The target is a putative auto-transporter adhesin head GIN domain-containing protein from Hymenobacter, possibly one domain of it: MATSPLTRLFGTAVAVALATTGALAQQRQARPVSGGFQQVESSGGIDVYLTQGPAAAVAVEAMPDALPHIVTEVRNGTLSIHWEQGFSWQKMTSWNGLSGRQRSVRVYITAPRLTGLALSGGADAHGQTPLSADDFSIQASGGSDVTLALQAKTVRAESSGGSDVTLTGKVERQDMRFSGGSDYHGFGLQSTIATISASGGSDADVWVDGELTANASGGSDLRYKGNGRLTNPRRGEDNDDIKHVR

The starting design is a 69-residue helical minibinder: MTDEEKLREKLREVAEEFLKKAKERGLTDVDLFFDLEKQMEKSGFELTEEERREVFEEVLEEFVKKLNQ

The two are predicted to dock like this:
């Protein structure tokens, strides 16, 4: 078994795009992506910025000391973004002179087609362009917030642990499950069929023009607008948890 | 209860729920750090930055030890 020394010489392809301004500068580093992905996962407070475009690209923006510890890898069609194994919170609190903003990590992602997001550990997602999909899925937990403009046939979201989701655009069907103080801001997302479940102090705003199936419990409130008919299986004694607002 | 005590109880509650899920989901102390920081930012409690930091670090340090057991 022979390993070529020439492979070692050609194995380095580091592209670093630098933008620095004084002592507070973060740097943006391009990351190679091999294989296609349609799903994005992020954790550990690493925020993602999503652009739909024809050529896949990934770049990480962070303080120079943080960049080597941010992993971006594609496995089975999923771009996984997380801190390096063995990295610890003590390193983060020892970064002298850094505020929460200076410690922040942002990943800019361009992809021709995305079908879902999974976010945890305070990682937020921001759509920078509308996203078009047949089916789109969102999982958010640990205070992770999602803001997207979406054009799709279906969207499904599960959110918990104070993780809020804001959607705009148009879908045929939405299926939303919110719990643990997580709120859904969906008055900007037009839909024909909506299934909404809110519990544990979670509130939901939904736009539906056809049929709405809804449950609100545990101090949760649901508001809906549009021409939709509520087909809630609840016995109709008191509807304080579900309100038609226009 | 004071706002400091309310924040401490809230963060402890979040950290307890985190521990229940941590092993199954492969969560680390960095994930706990950001989960607690995000919950603290979303709270409406009237505290100084020093008071927030002290409560945050207290809870974080306690539960990082539990996470590593």

The target's site includes glycine-rich loops around Gly44, Gly122, Gly143 and Gly161, whose backbone is open to hydrogen bonding. Neighboring strands carry serines and the acidic Asp124, Asp145 and Asp164, while Trp83, Phe87, Trp89 and Met92 supply hydrophobic surface and Arg103 a positive charge. The binder starts with its second helix across this site and its third against the target's Trp89.

All structures and binding effects described here are computed predictions, and none has been measured. Each mutant is compared with the working design, the best so far.

## Mutant 1

What does p.Lys21Asp do in the binder's first helix?

It is predicted to stabilize the complex and becomes the working design. The swap reverses a charge, but neither lysine nor aspartate steadily touches the target, so contacts do not explain the gain.

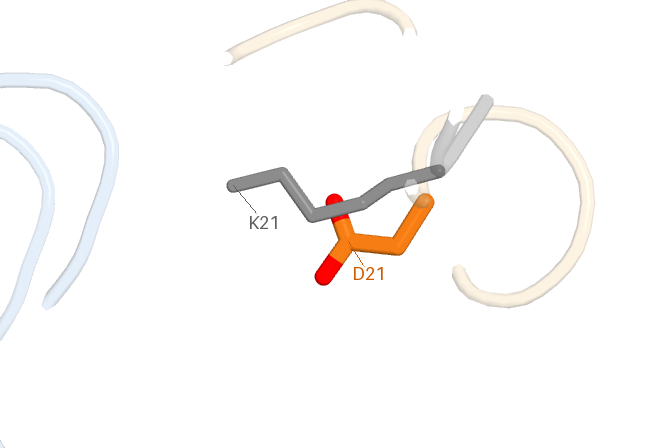
Close-up of p.Lys21Asp, with no target residue near enough to draw; in all close-ups, old side chains are gray, new ones orange and target residues blue. Only one of the repeated predictions is pictured each time, with dashes for its possible hydrogen bonds; the text follows the consensus of the predictions, so the two can differ.

## Mutant 2

How does p.Phe34Tyr + p.Lys38Ile fare in the second helix?

The pair is predicted to destabilize the complex greatly, and no reliable binding pose emerges. Phe34 had rested on the target's Gly44, Gly45 and Met92. Lys38 had formed salt bridges with the target's Asp124 and Asp145 and a hydrogen bond to its Gly143 backbone. Isoleucine can supply neither interaction, and tyrosine adds a hydroxyl to a packed ring, but their effects cannot be separated here.

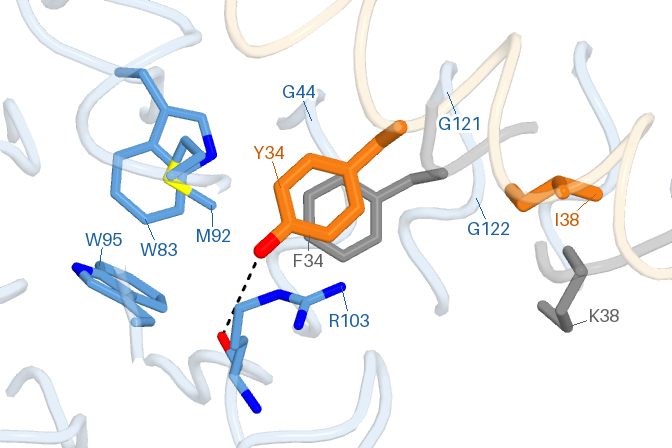
The p.Phe34Tyr + p.Lys38Ile swaps with target residues including Gly44, Trp83, Met92 and Gly122.

## Mutant 3

What follows from p.Asp35Ser?

Predicted stability is essentially unchanged, and the swap is not kept. Serine lies against the target's Gly142 as aspartate did, and adds a hydrogen bond to its backbone. However, the binder's Gln39 loses its bond to the target's Gly161, so gain and loss may cancel.

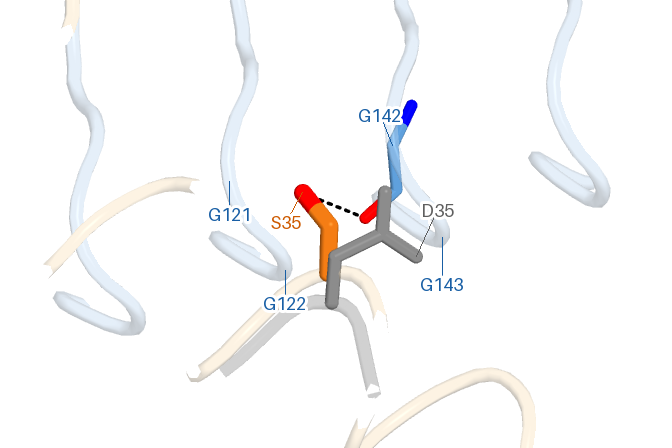
The p.Asp35Ser swap beside the target's Gly121, Gly122, Gly142 and Gly143.

## Mutant 4

What is the effect of p.Lys38Leu?

Strong destabilization of the complex is predicted, with no trustworthy pose. Leucine is hydrophobic and cannot replace lysine's bonds to the target's Asp124, Asp145 and Gly143. Since this swap comes alone, it suggests that the acidic patch needs a positively charged partner.

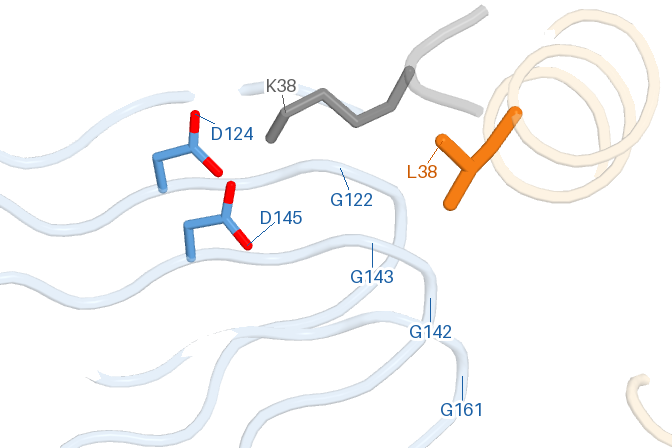
The p.Lys38Leu swap near the target's Asp124, Gly143 and Asp145.

## Mutant 5

How does the complex respond to p.Gln39Ser?

The swap is predicted to destabilize it. The binder's glutamine had hydrogen-bonded to the backbone of the target's Gly161, whereas serine only grazes that residue. Serine is polar too, but probably too short to bridge the gap.

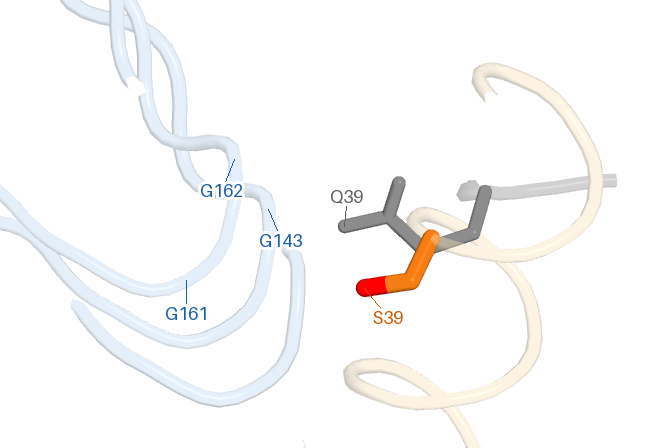
The p.Gln39Ser swap with the target's Gly143, Gly161 and Gly162.

## Mutant 6

What happens with p.Val30Arg, near the start of the second helix?

This mutant is predicted to destabilize the complex severely and cannot be placed with confidence. Valine had nestled against the target's Trp83, Phe87 and Ser88. A long, charged arginine is probably a poor fit for that largely aromatic niche.

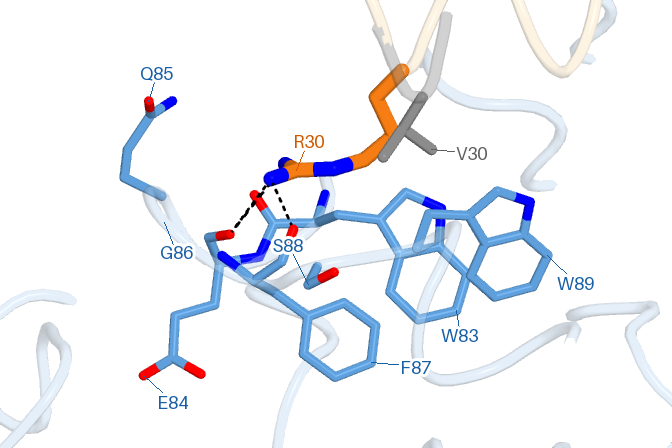
The p.Val30Arg swap among target residues including Trp83, Phe87, Ser88 and Trp89.

## Mutant 7

Where does p.Gln39Ser + p.Lys42Arg leave the design?

The pair is predicted to destabilize the complex, and its pose is uncertain. Gln39 had bonded to the target's Gly161, while Lys42 had paired with the target's Asp145 and Asp164 and bonded to its Gly162 backbone. Arginine keeps the charge in a different shape. Ser39 is already unfavorable alone, so arginine's own effect remains unclear.

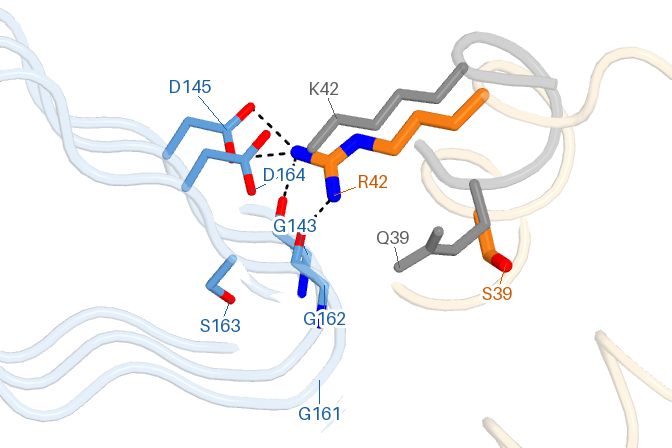
The p.Gln39Ser + p.Lys42Arg swaps near the target's Asp145, Gly161, Gly162 and Asp164.

## Mutant 8

What does p.Leu60Ile + p.Glu61Lys do in the third helix?

It leaves predicted stability about the same and is not carried forward. Isoleucine takes over leucine's hydrophobic contact with the target's Trp89. Glu61 had also touched that ring, while Lys61 has no lasting contact, which suggests that the glutamate's contribution is dispensable.

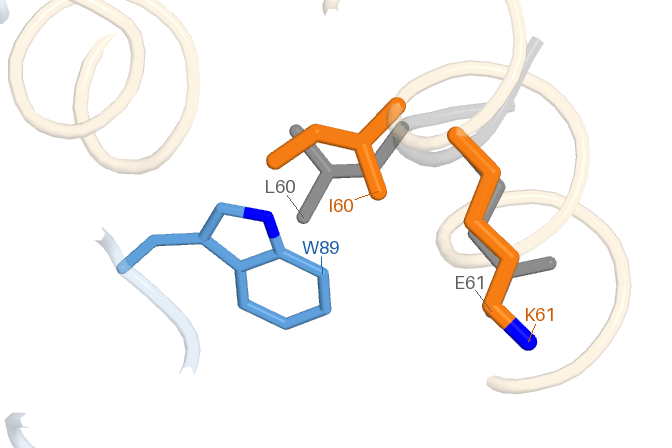
The p.Leu60Ile + p.Glu61Lys swaps beside the target's Trp89.

## Mutant 9

What is the result of p.Phe33Asp + p.Phe34Asn?

The complex is predicted to be greatly destabilized, with no dependable pose. The binder's Phe33 had covered the target's Trp89 and Met92, and Phe34 its Gly44, Gly45 and Met92. Small polar side chains probably cannot replace this hydrophobic surface, though the loss cannot be divided between them.

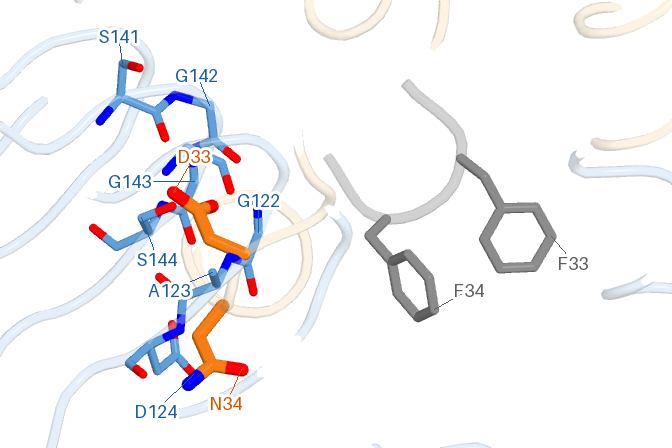
The p.Phe33Asp + p.Phe34Asn mutant laid onto the earlier design's pose, with target residues including Ser120, Asp124, Ser141 and Gly142.

## Mutant 10

How does p.Ala15Gly + p.Asp35Ser + p.Gln39Asn perform?

The combination is predicted to stabilize the complex, and all three swaps enter the working design. Position 15, in the first helix, has no steady target contact before or after. Ser35 adds a hydrogen bond to the target's Gly142 backbone, while Asn39 preserves the one to Gly161. The binder's Phe33 now touches the target's Arg103, and Lys38 gains a bond to the target's Gly122 backbone but loses its salt bridge to Asp145.

Ser35 alone made no appreciable difference and cost the Gly161 bond. Holding both loops at once may therefore help, although no single swap can be credited.

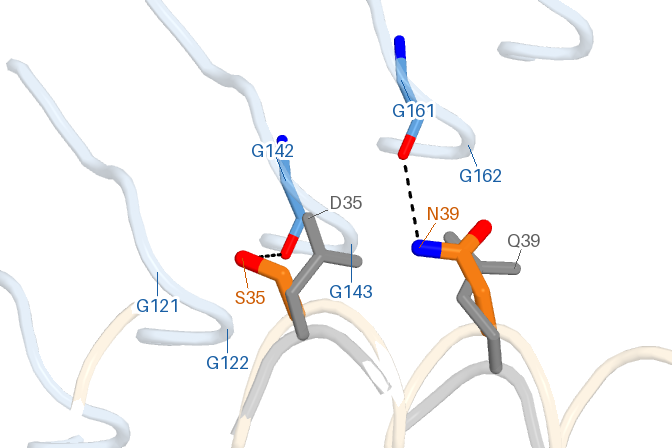
The p.Asp35Ser and p.Gln39Asn swaps with target residues including Gly142, Gly143, Gly161 and Gly162.

## Mutant 11

What comes of p.Phe34Leu + p.Glu37Arg + p.Lys42His?

Together they are predicted to destabilize the complex. Leu34 keeps the target's Gly44 but misses Gly45 and Met92. Arg37 gives up glutamate's salt bridge to the target's Arg103, instead touching Leu98 and bonding to its backbone. His42 only brushes the target's Asp145, losing lysine's salt bridges and backbone bond. The new contacts apparently do not make up for the lost packing and charge pairing.

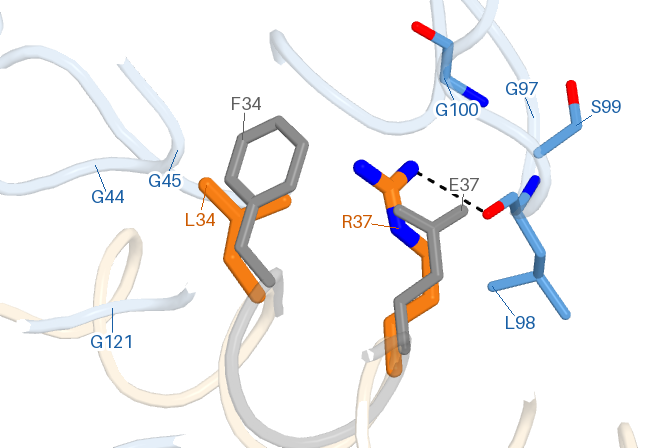
The p.Phe34Leu and p.Glu37Arg swaps near target residues including Gly44, Gly45 and Leu98.

## Mutant 12

What does the binder make of p.Phe34Lys + p.Lys38Gln + p.Lys42Thr?

The prediction is a large destabilization of the complex, without a credible pose. A charge replaces the ring that lay on the target's Gly44, Gly45 and Met92, and neutral residues replace the lysines paired with its Asp124, Asp145 and Asp164. Any of these changes could contribute.

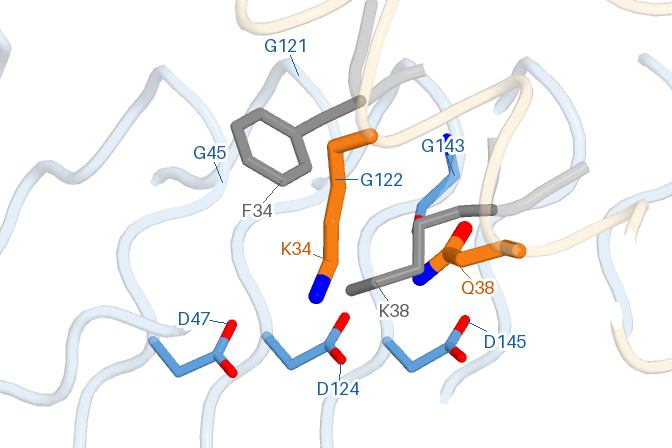
The p.Phe34Lys and p.Lys38Gln swaps with target residues including Gly45, Gly122, Asp124 and Asp145.

## Mutant 13

What is the effect of p.Phe18Ala + p.Lys23Arg in the first helix?

This pair is predicted to stabilize the complex and joins the working design. Neither position steadily touches the target, before or after, but their neighbors gain contacts. The binder's Val14 meets the target's Gly161, and Glu17 and Asp21 hydrogen-bond to the target's Ser160 and Ser141, respectively. The binder's Arg25 loses its own bond to Ser141. Removing a bulky ring may let the helix settle differently, but neither swap is tested alone.

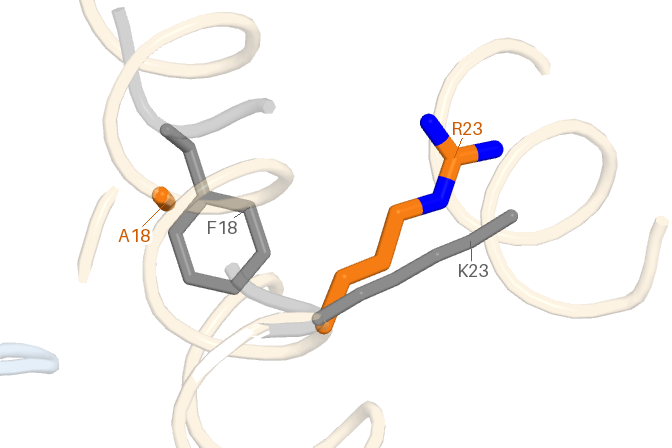
The p.Phe18Ala + p.Lys23Arg swaps, with no target residue close enough to draw.

## Mutant 14

How does p.Ser35Thr + p.Lys42Asn + p.Leu60Tyr turn out?

It is predicted to destabilize the complex markedly. Thr35 retains serine's contacts with the target's Gly142. Asn42, however, loses lysine's salt bridge to the target's Asp145 and its backbone bonds to Gly143 and Gly162, while Tyr60 scarcely meets the target's Trp89, on which leucine had rested. Positions 42 and 60 are thus the likelier causes.

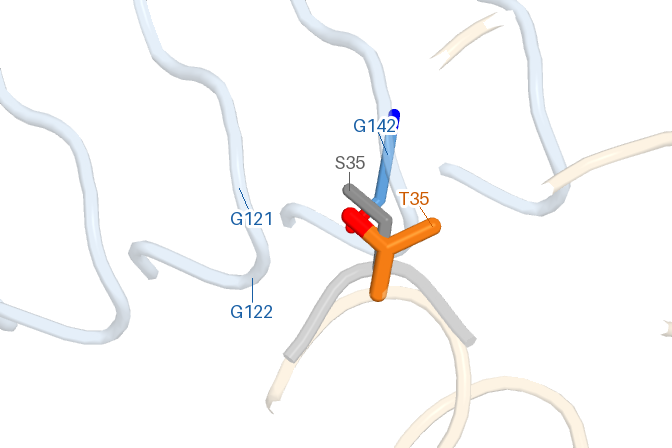
The p.Ser35Thr swap beside the target's Gly121, Gly122 and Gly142.

## Mutant 15

What happens with p.Glu17Lys + p.Phe34Trp + p.Leu60Met?

A large destabilization of the complex is predicted. Lys17 loses glutamate's hydrogen bond to the target's Ser160, and the binder's Val14 leaves the target's Gly161. Trp34 and Met60 touch the same target residues as their predecessors. A loosened first helix may be responsible, though a poor fit of the larger ring cannot be excluded.

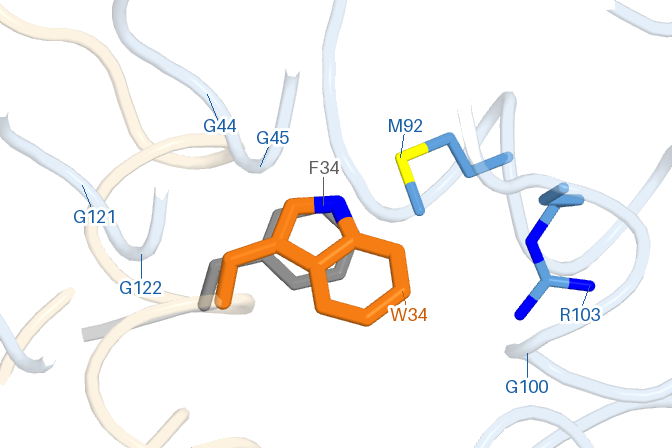
The p.Phe34Trp swap with target residues including Gly44, Gly45, Met92 and Arg103.

## Mutant 16

How does p.Phe34His compare?

This single swap is predicted to destabilize the complex sharply. Histidine still touches the target's Gly44, Gly45 and Met92, so the local contacts alone do not explain the result. Elsewhere, some hydrogen bonds form, but the binder's Val14 and Asp21 lose the target's Gly161 and Ser141. Every mutant replacing Phe34 has fared worse, suggesting that both the size and the nonpolar character of its ring matter.

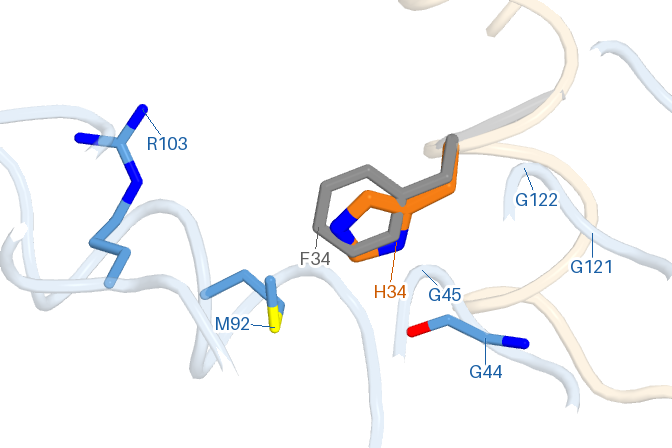
The p.Phe34His swap near target residues including Gly44, Gly45 and Met92.

## Mutant 17

What does p.Glu17Ala + p.Asp29Leu bring?

The complex is predicted to be strongly destabilized. Ala17 cannot hydrogen-bond to the target's Ser160. At the start of the second helix, Leu29 still touches the target's Trp89 but loses aspartate's bond to that residue's backbone and its contact with Ser88. The binder's Arg25 also releases the target's Ser120. A new salt bridge from Lys38 to the target's Asp47 apparently cannot offset these losses.

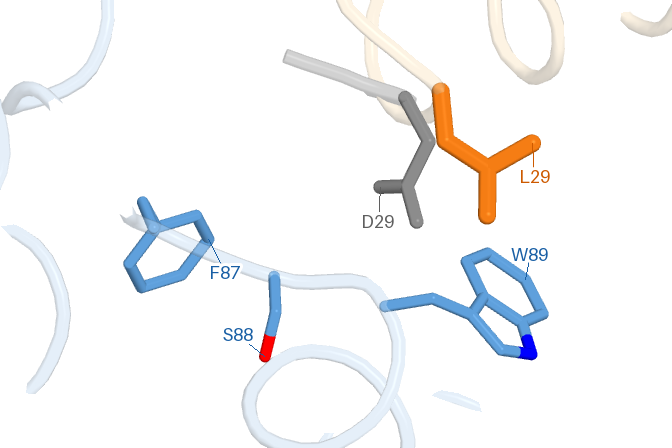
The p.Asp29Leu swap beside the target's Phe87, Ser88 and Trp89.

## Mutant 18

What results from p.Glu13Lys + p.Arg25Lys + p.Asn39His?

These swaps are predicted to destabilize the complex substantially. Position 13 has no steady target contact either way, and His39 keeps the bond to the target's Gly161. Lys25, though still positive, loses arginine's salt bridge to the target's Glu41 and hydrogen bond to Ser120. The binder's Val14 and Glu17 lose their contacts too. Arginine's broad bonding tip may help anchor the first helix, but its role is not isolated.

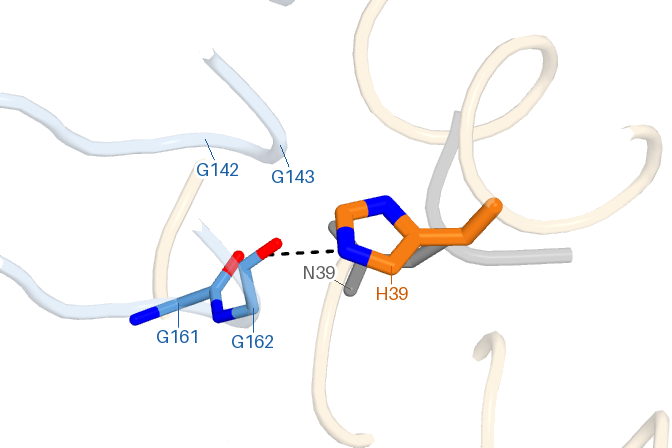
The p.Asn39His swap with the target's Gly142, Gly143, Gly161 and Gly162.

## The resulting design

The best design overall is mutant 13, which carries p.Ala15Gly + p.Phe18Ala + p.Lys21Asp + p.Lys23Arg + p.Asp35Ser + p.Gln39Asn. It is predicted to form a far more stable complex than the starting design, with a confidently modelled interface.

Its sequence is: MTDEEKLREKLREVGEEALKDARERGLTDVDLFFSLEKNMEKSGFELTEEERREVFEEVLEEFVKKLNQ

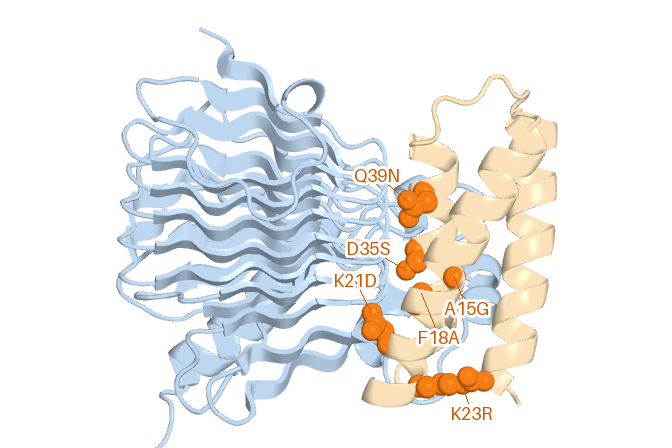
The whole final complex, with the target pale blue, the binder pale orange and side chains that differ from the start as orange spheres.

## What this target wants

The predictions favor a hydrophobic center on the binder: compact Val30 against the target's Trp83 and Phe87, Phe33 against Trp89 and Met92, and Phe34 over Gly44, Gly45 and Met92. Leucine or isoleucine at binder position 60 suits the target's Trp89.

Around that center, they favor complementary charges, with the binder's Lys38, Lys42, Glu37 and Arg25 facing the target's Asp124, Asp145, Arg103 and Glu41, respectively. Short polar side chains at binder positions 29, 31, 35 and 39 bond to exposed target backbone, and the first helix's Glu17 and Asp21 reach the target's Ser160 and Ser141. The single-swap evidence is strongest for Val30, Phe34 and Lys38; most other preferences rest on combined swaps and modelled contacts.

The predictions argue against putting charged or polar residues in the hydrophobic center, replacing Phe34 even with another ring, neutralizing Lys38 or Lys42, shortening position 39 to serine, or giving up the first helix's polar contacts.